Scientist: The site on this DOMON-like domain-containing protein from Rhodocyclales combines a strand rich in charged side chains with a loop bearing exposed leucines. How does a 68-residue minibinder satisfy both?

The target sequence is: MPTMPRLSPHARHPAPPGLQLAAEARLDATGLQLRYTLCGPLDRLNLPALRLAAPADGLWQHSCFEAFVALGGAAAYREFNFSPSRQWAVYDFDSYRQRSATPPPPWSANCRIERSADHLALQVTIPPRALPASGREPLQVALTAVLESADGTLSYWAQRHPTAQPDFHHREGFALMLNVEPTA

The starting binder is: MDFEKDLKELAKRYGISYLVTVDGNEIYIKLYVPRSYSDEEAEKILEELKRILRDRGVPVKEIKLIRV

A model of the two together, with the target as the first chain:
């Protein structure tokens, strides 16, 4: 039985106790399939309420799931933000934190979200046309999240925290190397 | 527009559990009502949820009541 990859909060920004967050990604011919699973006392968090599904900026200022995607060996990368509200954002960077002047390809996220009192899951497939494009593989990926505590403080969750301060853009944190797999 | 808070409070009041599923633009709700509750109690809870959704204008595609 495969182990779900866990995200951990950066030590400088502790999260409320009792929360567990896992994230996984799989790449196949349909695209990059993402799943985030948050378990525990969700009433210790401020989770965004459902809104109309639409693009929005600043989603990371509240609880938000994220994916950073780069072609292996490339300095450029694309950041995807997915809110529990169903809003999304996409940003392109030519290099570390240097926003590209060219907007990313347009797309609409179609998220599947499950919510209960102690569980939140978000799934989305990023189609190939919305991913960084080349004939080259693999993709280098970071799966991350920002969680807002009920008191308004933020915690920063990732598989790897390479620096003393939270920095999801740091390339050493892109811990997943994904090749296209057969469609299941 | 935060019907999920109302749903959580409903679930706590009656000692039941729930699952909200959002798939694109569609919203689905499952209520898990113990078999120890009478059919009348289960229907009362379901009607209260329907009232909350109606008052909030939430377009839920399907509500399933599941006896557990």
């Amino acid at each position: 039985m495969p182990t779900m990859p866990r995200l951990s909060p950066h030590a400088r920004h502790p999260a409320p106790p009792g929360l567990q967050l896992a994230a996984e990604a799989r790449l196949d011919a349909t695209g990059l399939q993402l799943r985030y699973t948050l378990c525990g006392p969700l009433d210790r968090l401020n989770l965004p309420a459902l809104r109309l599904a639409a693009p929005a900026d600043g989603l990371w200022q509240h609880s938000c799931f994220e994916a950073f995607v780069a072609l292996g060996g490339a300095a450029a990368y694309r950041e995807f933000n997915f809110s529990p509200s169903r809003q999304w954002a996409v940003y392109d960077f030519d290099s570390y934190r240097q926003r590209s002047a060219t907007p990313p390809p347009p797309w609409s996220a179609n998220c599947r979200i499950e919510r209960s009192a102690d569980h939140l899951a978000l799934q989305v497939t990023i189609p190939p046309r919305a991913l960084p494009a080349s004939g080259r593989e693999p993709l280098q990926v970071a799966l991350t999240a920002v969680l807002e505590s009920a008191d308004g403080t933020l915690s920063y969750w990732a598989q790897r925290h390479p620096t003393a301060q939270p920095d999801f853009h740091h390339r050493e944190g892109f811990a997943l190397m994904l090749n296209v797999e057969p469609t299941a | 527009m935060d019907f999920e808070k109302d749903l959580k409070e409903l679930a706590k009041r009656y000692g039941i559990s729930y699952l909200v599923t959002v798939d694109g633009n569609e919203i689905y709700i499952k209520l898990y009502v113990p078999r120890s509750y009478s059919d009348e109690e289960a229907e009362k809870i379901l009607e209260e949820l329907k009232r909350i959704l109606r008052d909030r204008g939430v377009p839920v595609k399907e509500i399933k009541l599941i006896r557990v």

Colleague: Every structure and binding outcome here is a computed estimate, not a measurement. At the start, the binder's first strand pairs with the target's, with backbone hydrogen bonds from binder V20 and A22's eventual place in the strand to the target.

Scientist: The first trial is D23E. On that strand, binder D23 only grazes target N110, C111 and R112. Which way would binding move?

Colleague: Probably nowhere; the prediction stays flat. E23 rests against target R112 and forms a salt bridge, but an exposed ion pair may gain little over contact with water. The starting design remains the current lead.

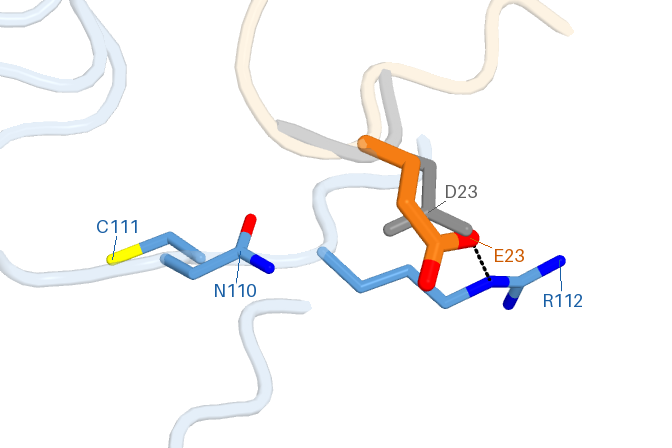
Binder edit D23E near target N110, C111 and R112, with the old side chain gray, the new one orange and target residues blue. Throughout, dashed lines are the polar contacts of just the one model drawn; the description keeps to bonds found in a majority of the models.

Scientist: Binder V22 sits against target L50 and R86 and shares a backbone hydrogen bond with I113. What is expected of V22A?

Colleague: Likely improved binding, and this becomes the current lead. A22 keeps the same partners, so contacts alone don't explain it. Perhaps a smaller side chain lets the strands settle together more comfortably.

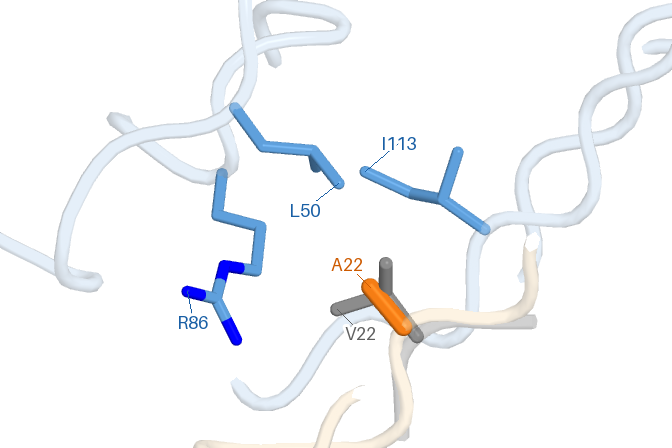
Binder edit V22A with target L50, R86 and I113.

Scientist: The binder's terminal M1 brushes target A49, L50 and R51. Is M1S worth pursuing?

Colleague: Not for binding, which is predicted to be unchanged. S1 makes no consistent contact, suggesting the methionine contributes little.

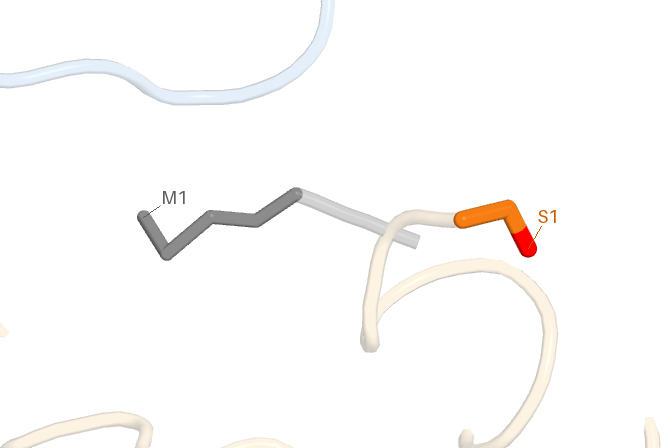
Binder edit M1S, with the old binder overlaid on the new pose and no target residue near enough to draw.

Scientist: In the binder's first helix, F3 lightly touches target L50. What does F3E do to engagement?

Colleague: It probably weakens it. E3 still grazes L50, but neighboring binder E4 stops packing against that leucine. A charge may be unwelcome beside this hydrophobic patch.

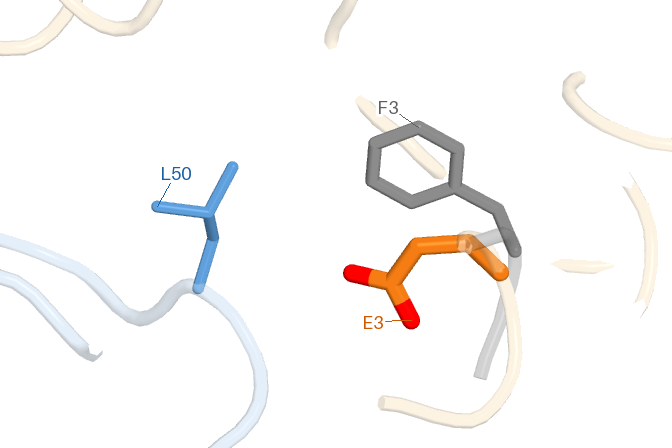
Binder edit F3E with target L50.

Scientist: Back at M1, with its light touch on target A49 through R51, is the binder improved by M1W?

Colleague: It appears not; predicted binding holds level. W1 lies against target L50, R51 and L52 and makes a backbone hydrogen bond with L50. Binder D23 gains packing on R112, while binder G24 loses its backbone bond to C111. Neither more nor less contact at this terminus seems to matter.

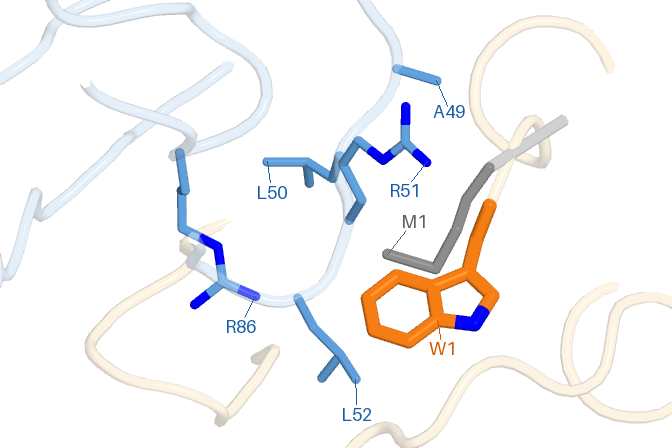
Binder edit M1W with target A49, L50, R51, L52 and R86.

Scientist: Take K8R, L19K and A22V together. Binder K8, in the first helix, grazes target D43; L19, on the first strand, rests on E114; and A22 meets L50, R86 and I113. Should I expect better or worse binding?

Colleague: Worse; predicted binding drops. R8 sits near the like charge of target R115, K19 only skims E114 and R115, and binder E4 loses its packing on L50. V22 keeps the same partners but undoes the earlier favorable edit. Any of the three could contribute.

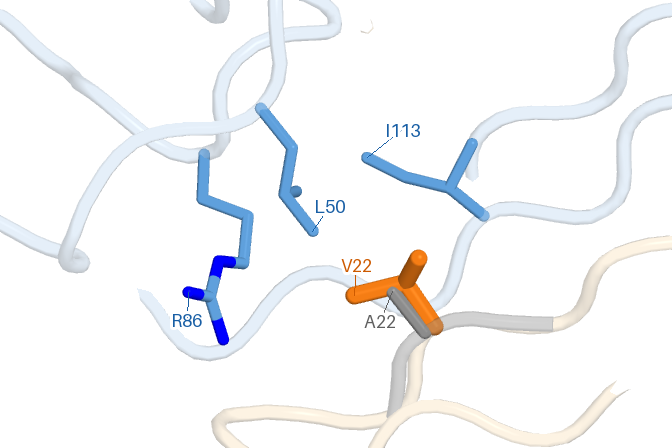
Binder edit A22V, one of this trial's three, with target L50, R86 and I113.

Scientist: If the current lead acquires F3I, replacing the ring that brushes target L50, where does binding go?

Colleague: Most likely it stays put, although I3 has no stable target contact. The ring therefore looks dispensable, and the earlier trouble with glutamate may come from its charge.

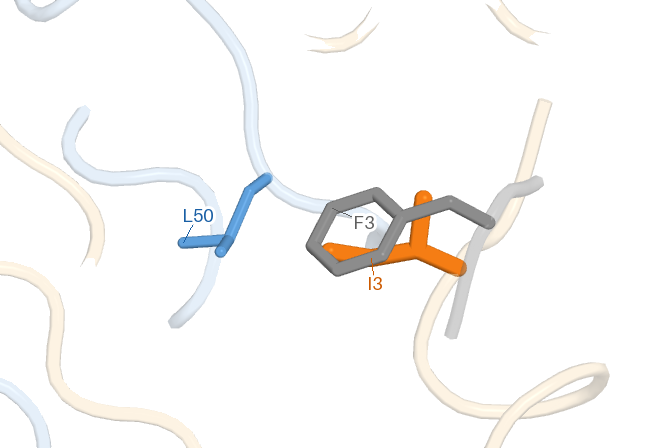
Binder edit F3I with target L50.

Scientist: Binder Y37 is in a loop, with no lasting target contact. What is the expected outcome of Y37H?

Colleague: Binding is likely comparable to the current lead's. H37 also stays clear of the target. Binder N25 gains a hydrogen bond to the backbone of target A53, with no apparent benefit.

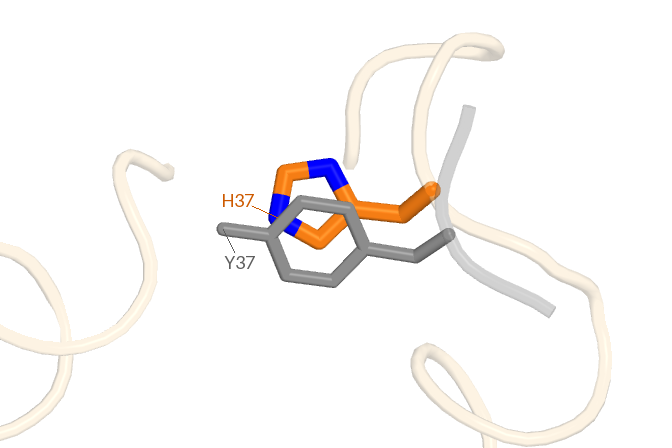
Binder edit Y37H, with no target residue near enough to draw.

Scientist: Just past the binder's first strand, G24 uses its backbone to hydrogen-bond with target R86, N110 and C111. Is G24Q worth pursuing?

Colleague: Not for binding; the prediction is about the same. Q24 retains only the N110 bond, while binder D23 gains packing on R112. That may compensate, or the lost bonds may be worth little.

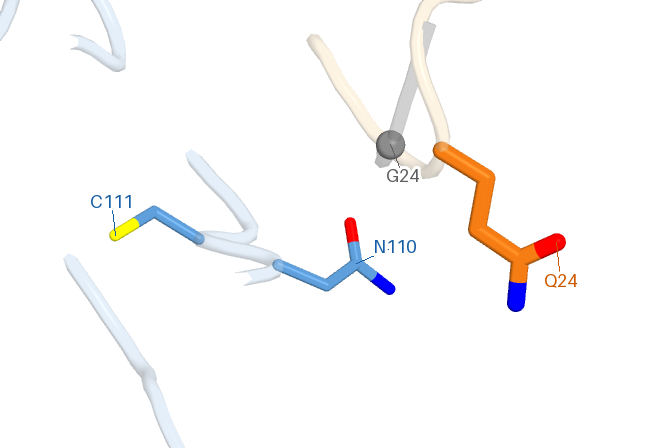
Binder edit G24Q with target N110 and C111.

Scientist: Binder E4, in the first helix, leans on target L50 and R115 and forms a salt bridge with the latter. What follows from E4A?

Colleague: Probably no change in engagement. A4 only grazes R115, but binder D2 now packs on A49, K8 forms a salt bridge with D43, and N25 bonds to the backbone of A53. These may offset the loss.

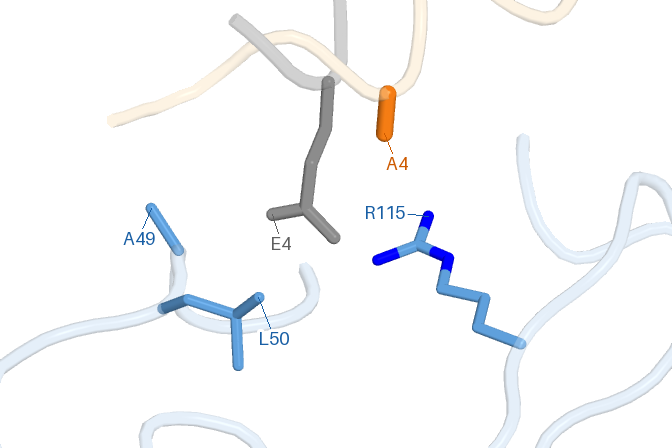
Binder edit E4A with target A49, L50 and R115.

Scientist: Binder K8 makes only glancing contact with D43, in a target helix. Does K8M improve the binder?

Colleague: It appears so in the prediction, and this is now the current lead. M8 packs against D43, binder I27 settles on L50, and binder N25 bonds to the backbone of A53. Methionine may fit because it offers lysine's reach without a charge to strip of water or hold near target R115.

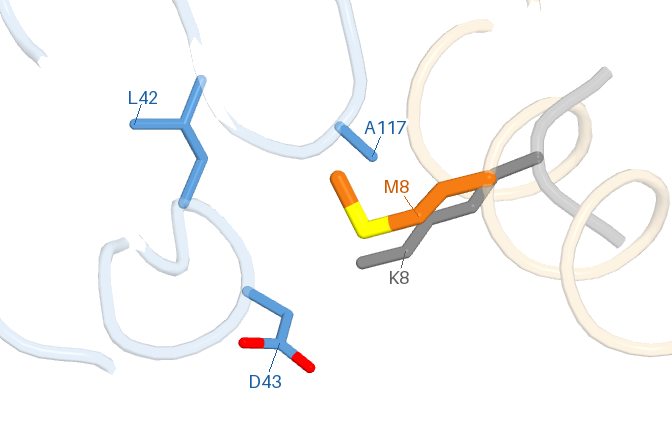
Binder edit K8M with target L42, D43 and A117.

Scientist: In its loop, binder N25 now bonds to the target's A53 backbone and, through its own backbone, to R86. Would N25D bind better or worse?

Colleague: Neither, by the prediction. D25 loses both bonds and only brushes those residues. Aspartate lacks asparagine's side-chain hydrogen donor, but these bonds seem to add little.

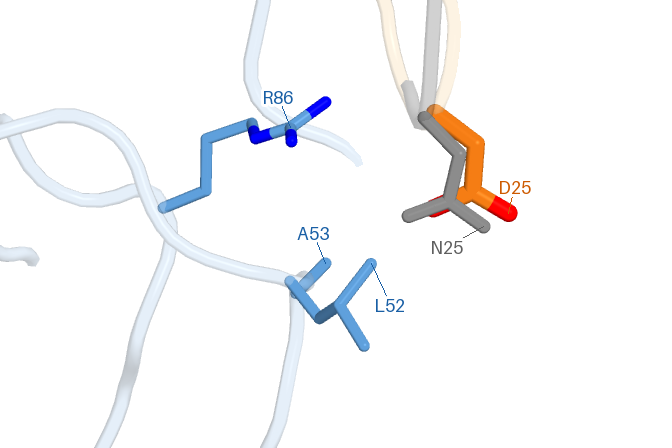
Binder edit N25D with target L52, A53 and R86.

Scientist: Binder V20 pairs its backbone with target R115. Which direction would V20Y take binding?

Colleague: Downward, most likely. Y20 keeps that bond and presses against L50 and R115, and binder L19 gains contact with R115. However, binder N25 loses its bonds to A53 and R86. Since N25D loses those without penalty, I suspect the bulky ring disturbs the wider fit.

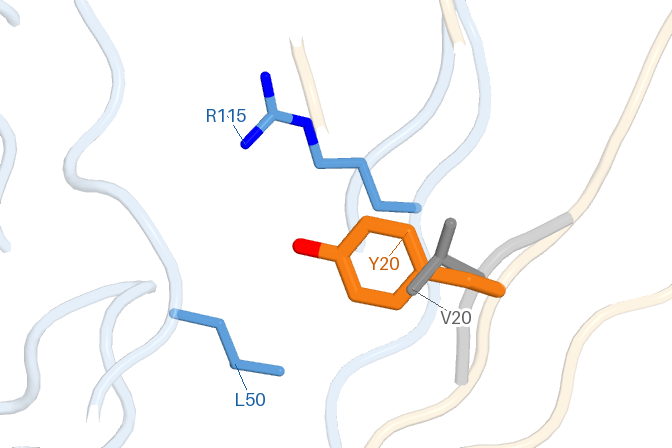
Binder edit V20Y with target L50 and R115.

Scientist: Next door, binder L19 rests on target E114. What is expected from L19W?

Colleague: Binding is likely impaired. W19 spreads across target E114, R115, S116 and H119, while binder N25 loses its bond to R86. The larger side chain touches more but may seat the strand less well.

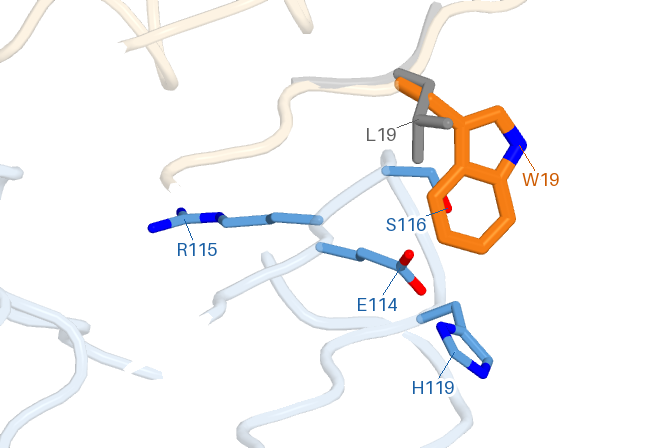
Binder edit L19W with target E114, R115, S116 and H119.

Scientist: Is L19E, replacing that same leucine on target E114, worth pursuing?

Colleague: No, it is predicted to bind far worse. E19 puts a negative charge beside E114, so repulsion probably compounds the loss of leucine's packing. The current lead keeps L19.

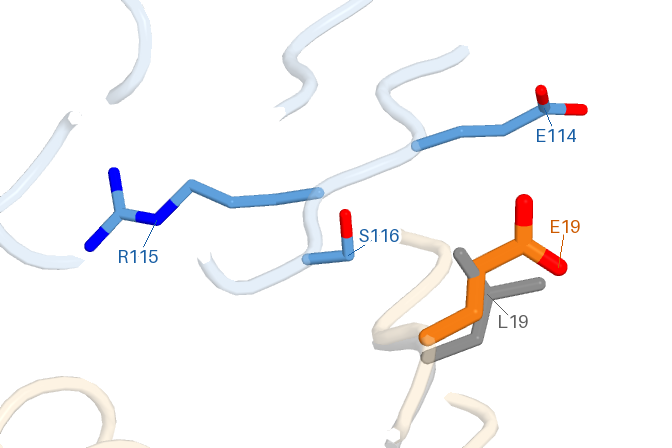
Binder edit L19E with target E114, R115 and S116.

Scientist: Consider D6E, T21V and D23E together. Binder D6, in the first helix, has no persistent target contact. On the strand, T21 skims target R112, I113 and E114, and D23 now has a salt bridge with R112. What happens to engagement?

Colleague: It probably strengthens, and all three edits enter the current lead. E6 remains out of contact, V21 packs on E114, and E23 adds packing to the R112 salt bridge. Binder M8 also reaches A117, while G24 loses its backbone bond to C111. Valine suits a strand, and D23E alone was neutral in the starting design, so T21V is a plausible contributor, but no variant isolates it.

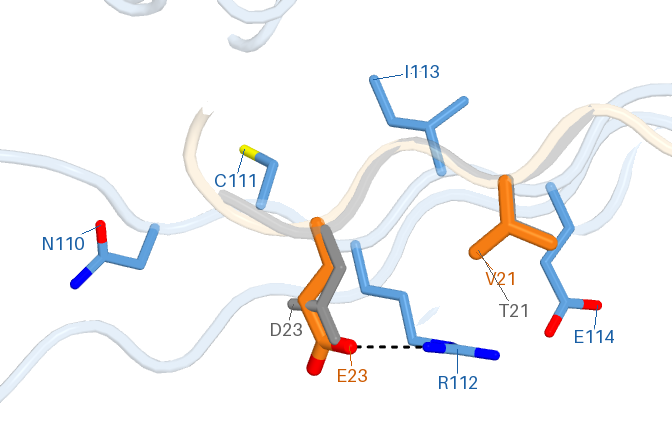
Binder edits D23E and T21V with target N110, C111, R112, I113 and E114.

Scientist: Now D2W, Y18M and A22W. Near the binder's terminus, D2 rests on target A49. On the strand, Y18 lies against S116 and A117 and bonds to the latter's backbone, while A22 meets L50, R86 and I113. Is the binder improved?

Colleague: It appears not; predicted binding worsens greatly. W2 has no steady contact, M18 only brushes R115 and S116, and W22 keeps alanine's partners. Binder M8 shifts from D43 to S116 and L19 gains R115, while E4 and N25 lose their bonds to the backbones of target L50 and A53. Crowding at binder position 22 would fit the preference for alanine over valine, but the other edits could matter as much.

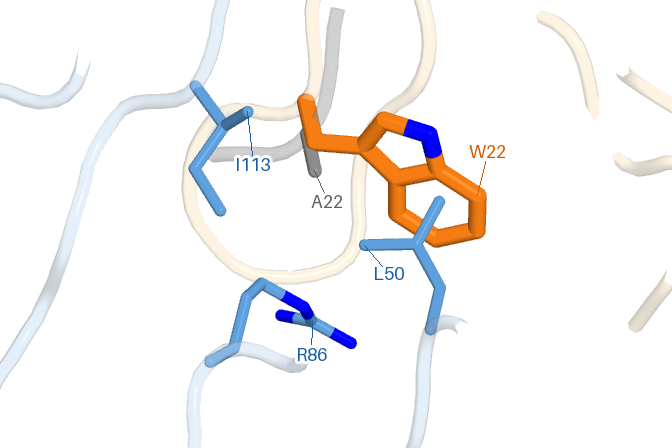
Binder edit A22W, one of this trial's three, with target L50, R86 and I113.

Scientist: On this lead, binder Y37 still has no regular target contact. Would Y37H bind better or worse here?

Colleague: Neither; the prediction is again about the same. H37 stays away from the target, and binder E4 loses its bond to the L50 backbone at no evident cost. The edit is not kept.

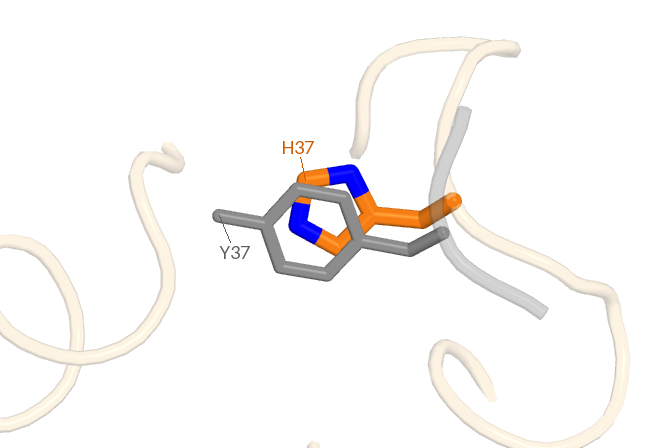
Binder edit Y37H on the updated lead, with no target residue near enough to draw.

Scientist: Which design comes out best overall?

Colleague: The one carrying D6E, K8M, T21V, V22A and D23E. It is predicted to bind far better than the start, with a confidently modelled interface.

Its sequence is: MDFEKELMELAKRYGISYLVVAEGNEIYIKLYVPRSYSDEEAEKILEELKRILRDRGVPVKEIKLIRV

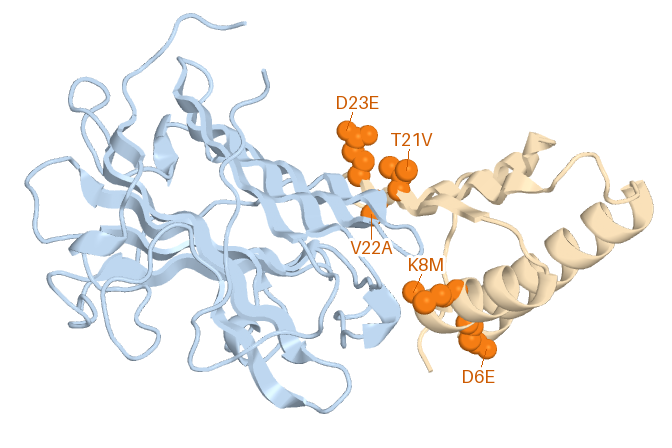
The final complex, with the target pale blue, the binder pale orange and side chains that differ from the start shown as orange spheres.

Scientist: So what does this target want from a binder?

Colleague: The predictions favor strand pairing, with binder positions 20 and 22 hydrogen-bonded to the backbones of target R115 and I113. Along that strand, they favor modest nonpolar side chains: leucine at 19, valine at 20 and alanine at 22. Valine at 21 and glutamate at 23, facing target E114 and R112, belong to a favorable combination. Binder Y18 covers target S116 and A117, though its own contribution is untested.

Around the strand, the models prefer uncharged methionine at binder position 8 against target D43, and a hydrophobic residue at 3 near target L50, which binder E4 and I27 also cover. Binder positions 1, 4, 24, 25 and 37 tolerate the edits tried. The predictions argue against large aromatics at 19 and 20, extra bulk at 22, and glutamate at 3 or, above all, at 19 beside target E114.